Designing a nanobody against a Devosia acyl carrier protein

The surface this nanobody covers on the acyl carrier protein of Devosia is mostly loop, bordered by helical residues. It offers exposed backbone, greasy side chains and a few polar and acidic groups.

Target sequence: MATPVLEAIKHIVGDTLGLGARSEKLTASTPLLGHVPELDSLAVVQLAMAIEREFDLTIPDEDFGGELFETVGSLVAYVEARTGAALSVTA

Starting nanobody: QVQLVESGGGLVQAGGSLRLSCAASGITSSGYALAWYRQDPGKQRALVARISSDGITNYDDSVKGRFTISRDNAKNTVHLQMNSLKPEDTAVYYCNALDLKRIVDYWGQGTQVTVSS

Computed backbone of the complex, before any changes:
């Protein structure tokens, strides 16, 4: 089941990397860093900035590493923990 | 310190083959993705082929079926076997290593490939 965050992340990834129609093929399991040819070190910074803008987040340095960008799903999980799932945990 | 040194470039007739090599020092097999990029005059570098730390390959559509990327982790080298070369393949080819933890790219100095018709 696609979530609003998943659909937003797919859109941001597709736009940031210039994937065009290929963005429709993205799924939570799609590997990113080291696998997607468009995702180099500069593109990672651009992608992070786009996510921060879209979701009004700040990604602290300790979270900014290769593990965050492993898959589309790792990005989705990160954002959901800070926007949706964190609210449902009633912190 | 990560250092990348390319070799194997040169002049070749269309339809011919070349094998590019890149000697990488200062990397680990599991921590880096390795790639070959090309640069045409007046353009930005473009990915030709990438091999992930776990051996998964990706190719630009224009080279699929003609080029093969491989890595030898014991020797810390990456290779690009270039078959059925076309004049359009003429470019400077760069070796690239992407640090998967720190998200930093390292580049070689490049090797010229020229394909004559």

Numbering runs sequentially along each chain and follows no antibody scheme. All structures and effects on binding here are computational predictions, not measurements. Each round makes one replacement in the binder and compares the variant with the baseline, the best design up to that point.

How does predicted binding shift, if at all, with N58->Y, at a CDR2 position that only grazes the target's H35? It shifts upward, and Y58 joins the baseline. The tyrosine rests against the target's P37. Aromatic rings pair well with proline rings, so this new contact probably explains the gain.

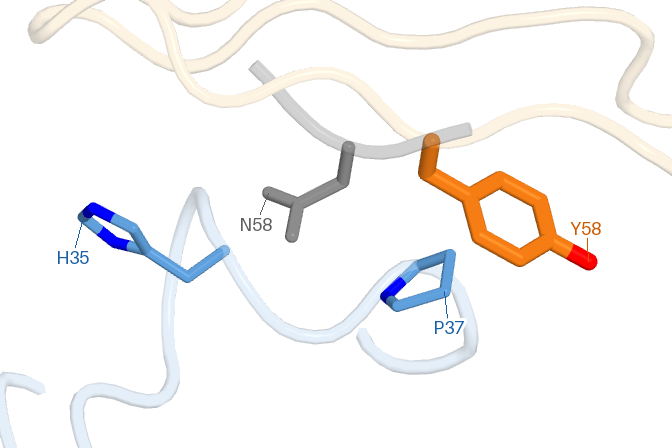
N58->Y near the target's H35 and P37, with the old side chain gray, the new one orange and target residues blue. In every panel, a dashed line is a polar contact in that particular model; only those that persist from model to model count as bonds in the text.

Does K101->R, at a CDR3 residue whose backbone hydrogen-bonds to that of the target's G66, outperform the baseline? No, the two are predicted to perform alike, so K101 stays. Arginine makes the same bond. A contact between backbones presumably cares little which long, basic side chain is attached.

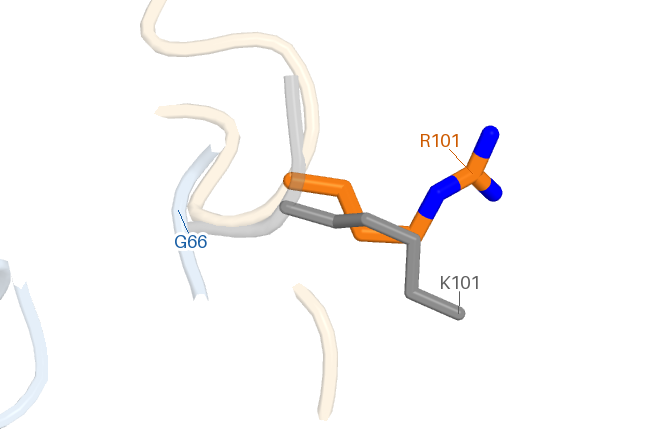
K101->R beside the target's G66.

Would S53->I, at a CDR2 position with no lasting target contact, bind better or worse than the baseline? Better, by prediction, and I53 is carried forward. It lies against the target's G34 and H35 and forms a backbone hydrogen bond with G34. The binder's R50 also gains contact with the target's P37 and D40, and its I56 with P37. The branched side chain seems to seat all of CDR2 more snugly.

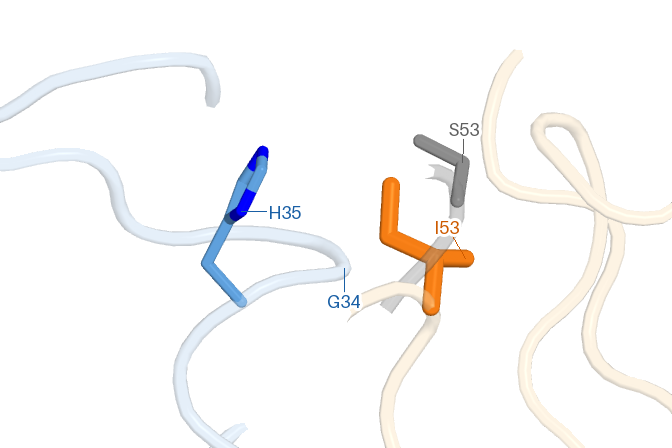
S53->I with the target's G34 and H35.

The binder's D54, in CDR2, touches and hydrogen-bonds to the target's H35. Which way does D54->E move predicted binding? Sharply downward, so D54 stays. The variant finds no reliable placement on the target. Glutamate keeps the charge but is one carbon longer, suggesting that the bond to histidine depends on exact reach.

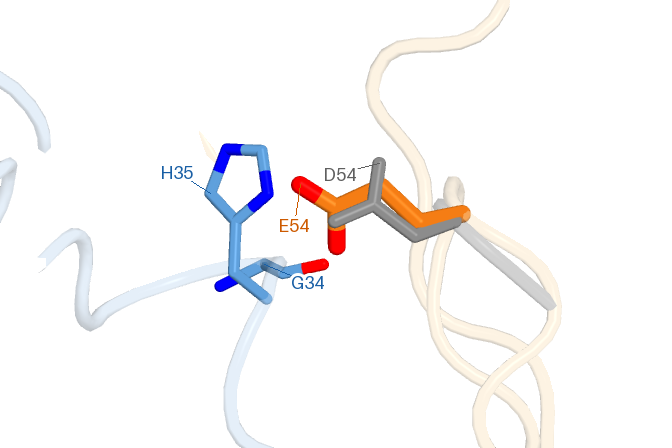
D54->E laid onto the earlier design's pose, near the target's G34 and H35.

Does L34->M, at a CDR1 residue with no regular target contact, beat the baseline? No, they come out level in the prediction, and L34 remains. Methionine makes no steady contact either. The binder's R50, I53 and I56 each lose a packing contact, evidently at little cost.

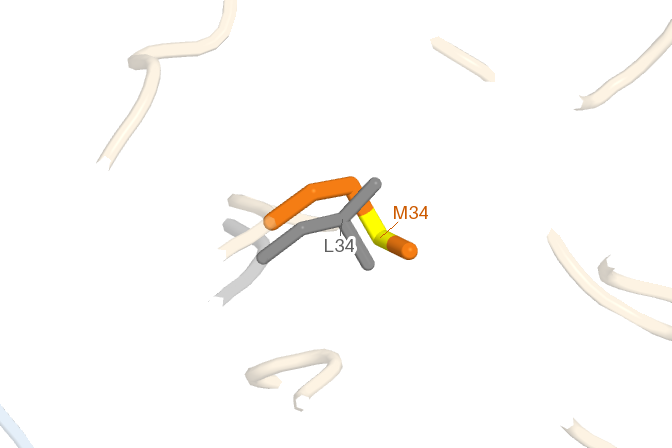
L34->M, with no target residue close enough to draw.

The binder's I53 lies on the target's G34 and H35 and bonds to the G34 backbone. Would I53->L bind better or worse? The prediction is worse, and I53 is kept. Leucine holds none of these contacts steadily, and the binder's R50, I56 and Y58 each lose one too. Greasiness alone seems insufficient: isoleucine branches nearer the backbone, which may shape the loop to fit.

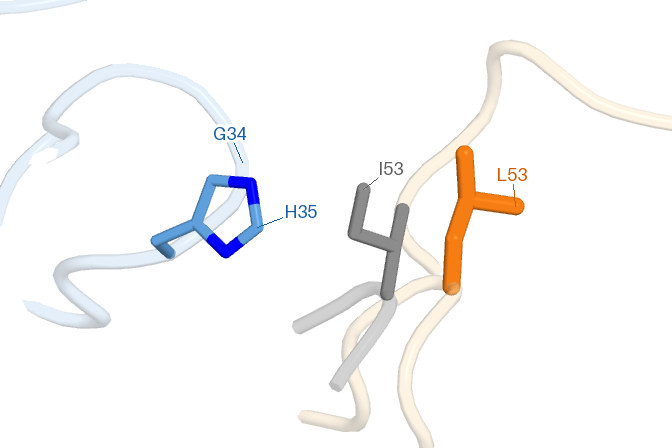
I53->L near the target's G34 and H35.

What happens to predicted binding with D54->N, which alters the binder's hydrogen-bond partner for the target's H35? It falls steeply, and the baseline stands. No dependable binding arrangement emerges. Asparagine keeps the size but drops the charge, whereas glutamate kept the charge and changed the size, so the position appears to need both.

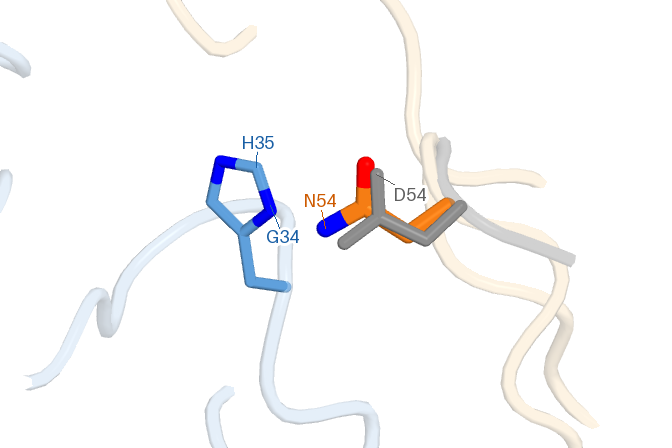
D54->N overlaid on the earlier design's pose, near the target's G34 and H35.

Does I56->S, at a CDR2 residue resting on the target's P37, outperform the baseline? No, it is predicted to underperform badly and is discarded. The variant has no convincing position on the target. Serine may simply be too short to reach the proline.

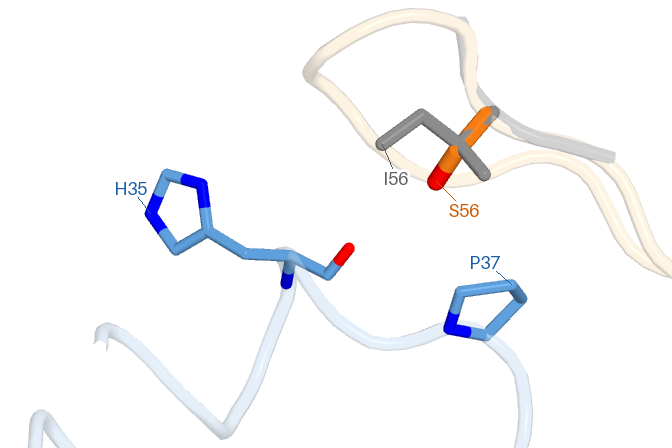
I56->S laid onto the earlier design's pose, beside the target's H35 and P37.

Would I56->V, at that same binder contact with the target's P37, bind better or worse? Much worse, as modelled, so I56 stays. Valine has no steady hold on the target. The binder's R50 also loses the target's D40, and its I53 loses both packing and hydrogen bonding with G34. Removing one carbon seems enough to loosen CDR2, again pointing to reach.

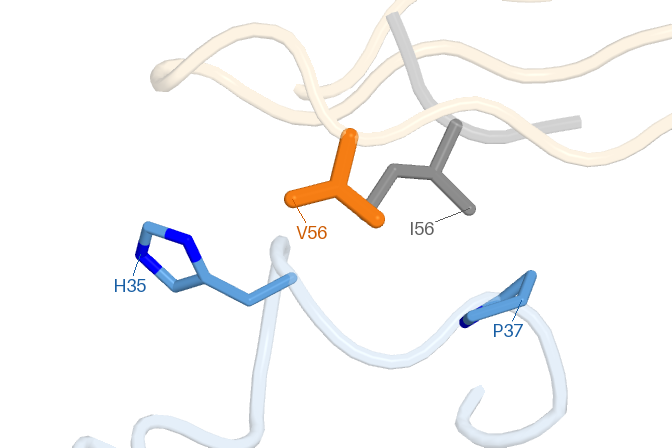
I56->V beside the target's H35 and P37.

The binder's A33, in CDR1, has no consistent target contact in the current baseline. How does A33->P shift predicted binding? Strongly upward, and P33 enters the baseline. Proline settles on the target's G34. The binder's framework residue Y37 gains a hydrogen bond to the target's D40, while its L98 loses contact with D40. Glycine leaves the target backbone exposed, and a rigid ring plausibly fits against it while stiffening CDR1.

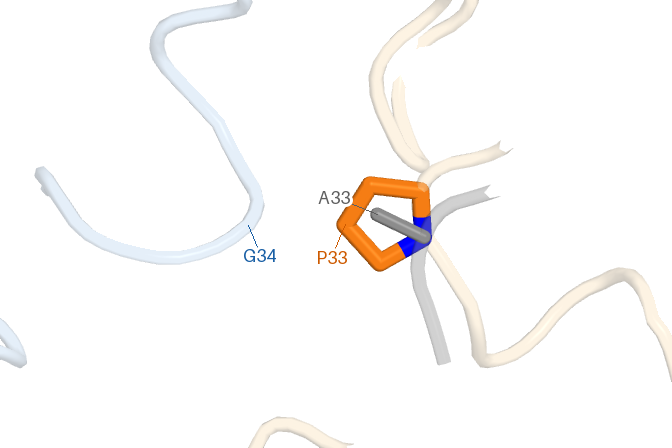
A33->P next to the target's G34.

Does L100->V, at a CDR3 residue lying on the target's L33 and G34, do better than the baseline? No, predicted binding is about equal, and L100 is retained. Valine keeps the target's L33 but lets go of G34, suggesting that the greasy contact with L33 is the more useful one.

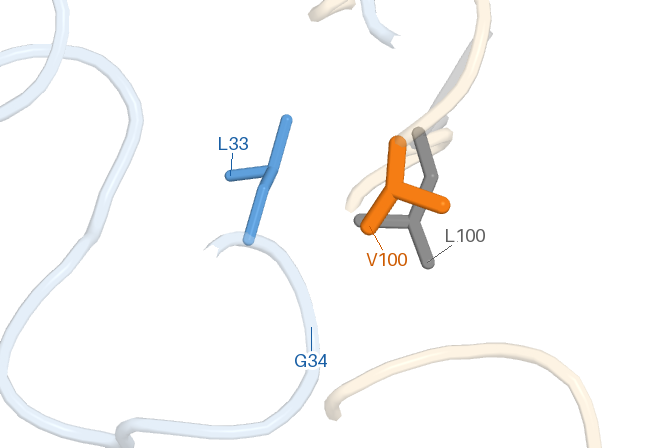
L100->V with the target's L33 and G34.

Would I53->S, which returns the starting residue to a binder position now touching the target's G34 and H35 and bonded to the G34 backbone, bind better or worse? Far worse, the prediction says, and I53 remains. The variant cannot be placed with confidence. Earlier designs did dock with serine here, so the present interface seems to rely more heavily on isoleucine.

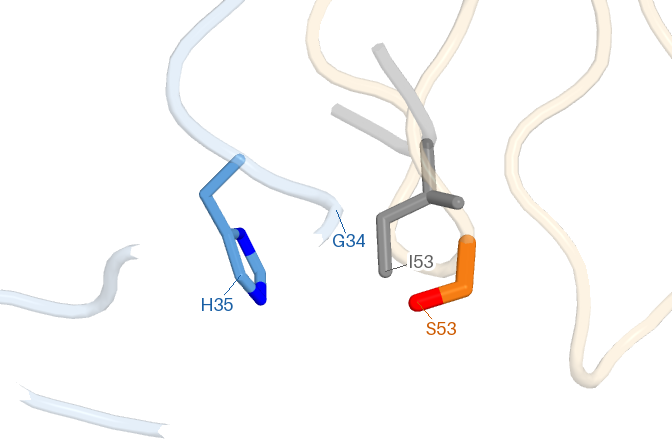
I53->S overlaid on the earlier design's pose, near the target's G34 and H35.

The binder's D105, in CDR3, hydrogen-bonds to the target's S41. Does predicted binding move with D105->N? It drops a long way, so D105 stays. Asparagine still bonds to S41, but the nanobody shifts on the target and its Y37 loses the bond to the target's D40. A neutral amide may be a poorer anchor than a charged carboxylate.

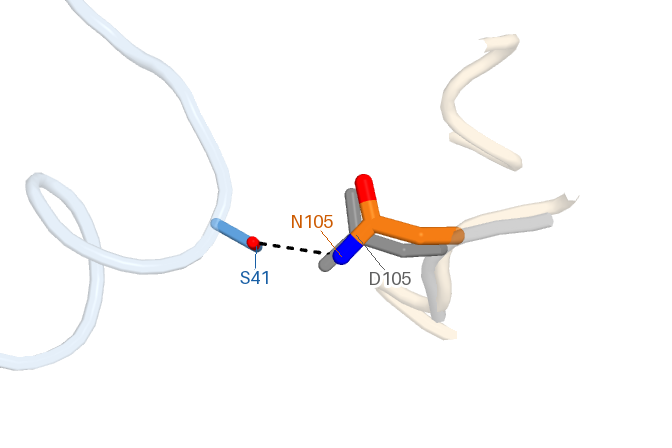
D105->N beside the target's S41.

Does P33->V, at the CDR1 residue sitting on the target's G34, outperform the baseline? No, it underperforms in the prediction, and P33 is kept. Valine still touches G34, and the binder's I103 gains contact with the target's S41, but the bond from binder Y37 to target D40 disappears. That bond is also absent with alanine, so proline probably helps through backbone geometry as well as packing.

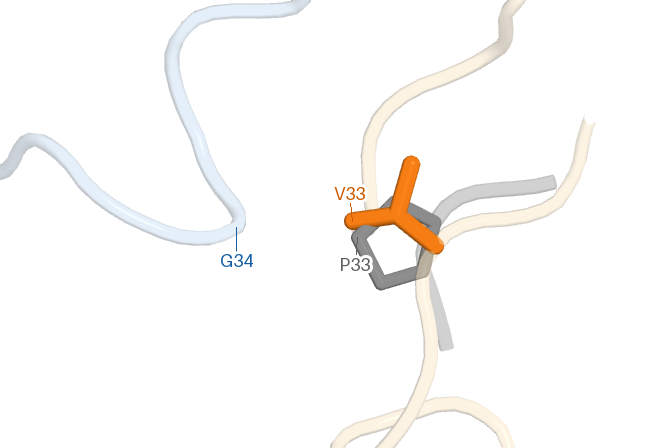
P33->V next to the target's G34.

The binder's I103, in CDR3, nestles among the target's L33, V44, F64, G65, G66 and F69. Would I103->H bind better or worse? It is expected to bind much worse and is dropped. No trustworthy complex is found. A flat, polar ring is likely a poor match for this largely hydrophobic patch.

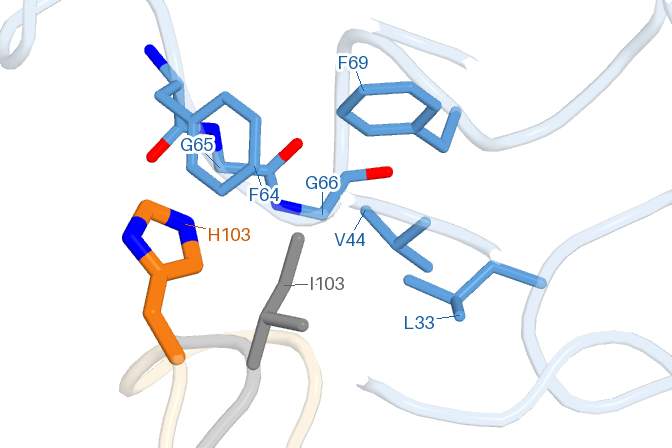
I103->H laid onto the earlier design's pose, among the target's L33, V44, F64, G65, G66 and F69.

How does predicted binding respond to D99->E, at a CDR3 position without steady target contact? It rises, and E99 becomes part of the baseline. Glutamate has no steady contact either, so the contacts do not explain the gain.

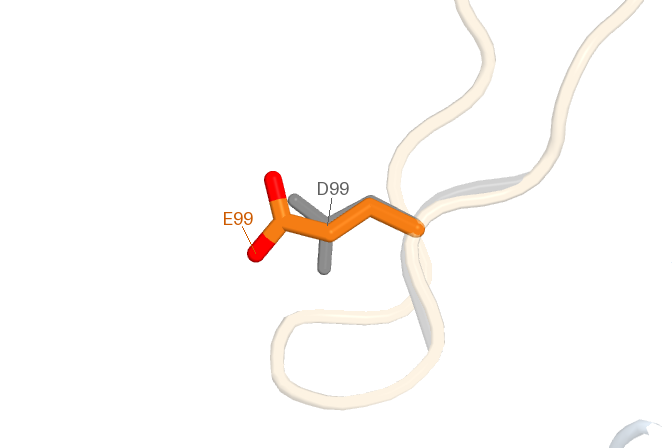
D99->E, with no target residue near enough to show.

Does I56->N, at the CDR2 residue leaning on the target's P37, surpass the baseline? No, they are predicted to perform alike, so I56 remains. Asparagine keeps the P37 contact, and both it and the binder's S52 form new hydrogen bonds to the backbone of the target's H35. Reaching P37 may matter more than being hydrophobic, although the shorter serine and valine were tried on an earlier baseline.

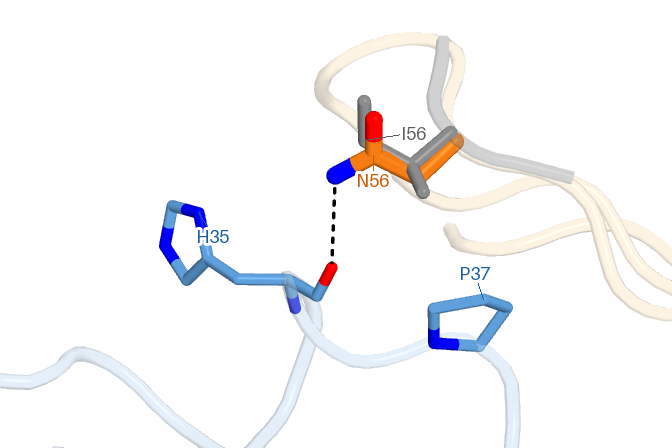
I56->N beside the target's H35 and P37.

Would D105->K, at the binder's hydrogen bond to the target's S41, bind better or worse than the baseline? Far worse, as computed, and D105 stays. The variant lacks a credible docking position. A positive charge might seem to suit the target's nearby D40, but lysine is long and cannot accept a hydrogen bond through its side chain, as aspartate probably does here.

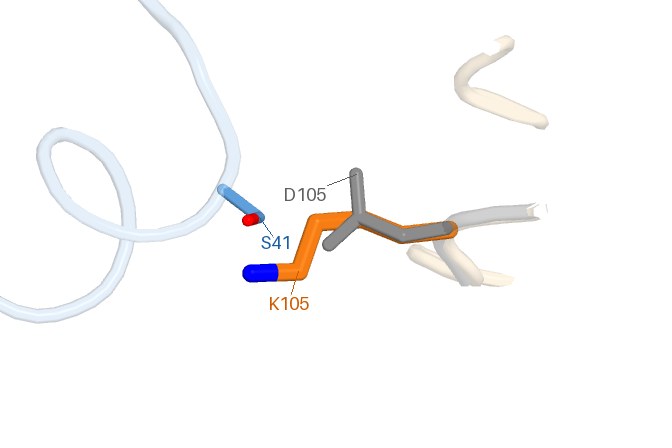
D105->K overlaid on the earlier design's pose, near the target's S41.

Where does D105->E, at that same binder link to the target's S41, take predicted binding? Downward, so aspartate is retained. Glutamate touches S41 and bonds to both its side chain and backbone, and the binder's I103 also gains contact with S41. However, the longer acid comes close to the target's D40, and repulsion may outweigh the added contacts.

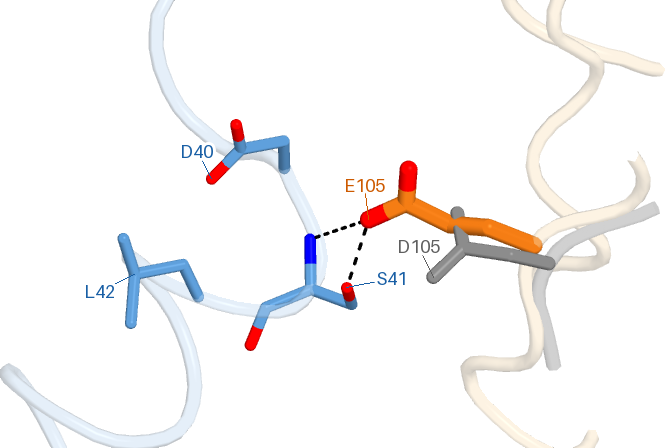
D105->E with the target's D40, S41 and L42.

The best design overall carries A33->P + S53->I + N58->Y + D99->E. It is predicted to bind far better than the starting nanobody, and its interface is modelled with confidence.

Final nanobody: QVQLVESGGGLVQAGGSLRLSCAASGITSSGYPLAWYRQDPGKQRALVARISIDGITYYDDSVKGRFTISRDNAKNTVHLQMNSLKPEDTAVYYCNALELKRIVDYWGQGTQVTVSS

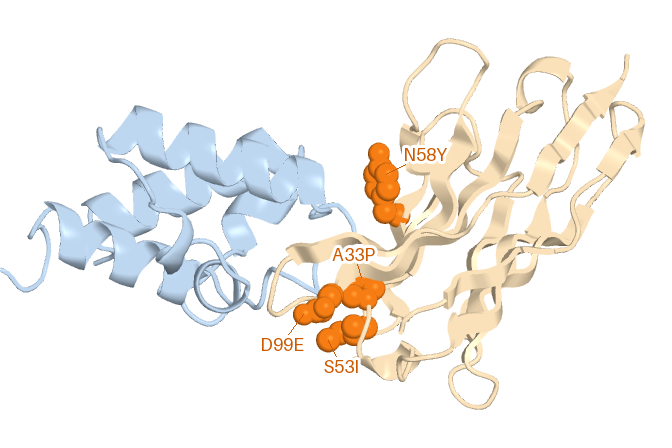
The whole final complex, with the target pale blue, the binder pale orange and side chains that differ from the start as orange spheres.

Along the target loop from G34 to P37, the predictions favor a close fit from CDR1 and CDR2. That means proline at binder position 33 and isoleucine at 53 against the target's G34, aspartate at 54 for its H35, and tyrosine at 58 on its P37. Binder position 56 should also reach P37, with isoleucine or asparagine. The binder's R50 bonds to the backbone of the target's P37 and L39, and its Y37 to the target's D40, though neither binder position was varied.

In CDR3, the predictions favor isoleucine at 103 for the hydrophobic patch around the target's L33, V44 and F69, and aspartate at 105 for its S41. Glutamate is preferred at binder position 99, for no evident reason. There is some freedom at binder positions 34, 100 and 101, where similar side chains fare about equally.

The changes to avoid in the binder, as modelled, are lengthening or neutralizing the aspartates at 54 and 105, reversing the charge at 105, shortening 56, placing histidine at 103, and giving up P33 or I53. At several of these positions, even a close chemical relative is predicted to weaken binding.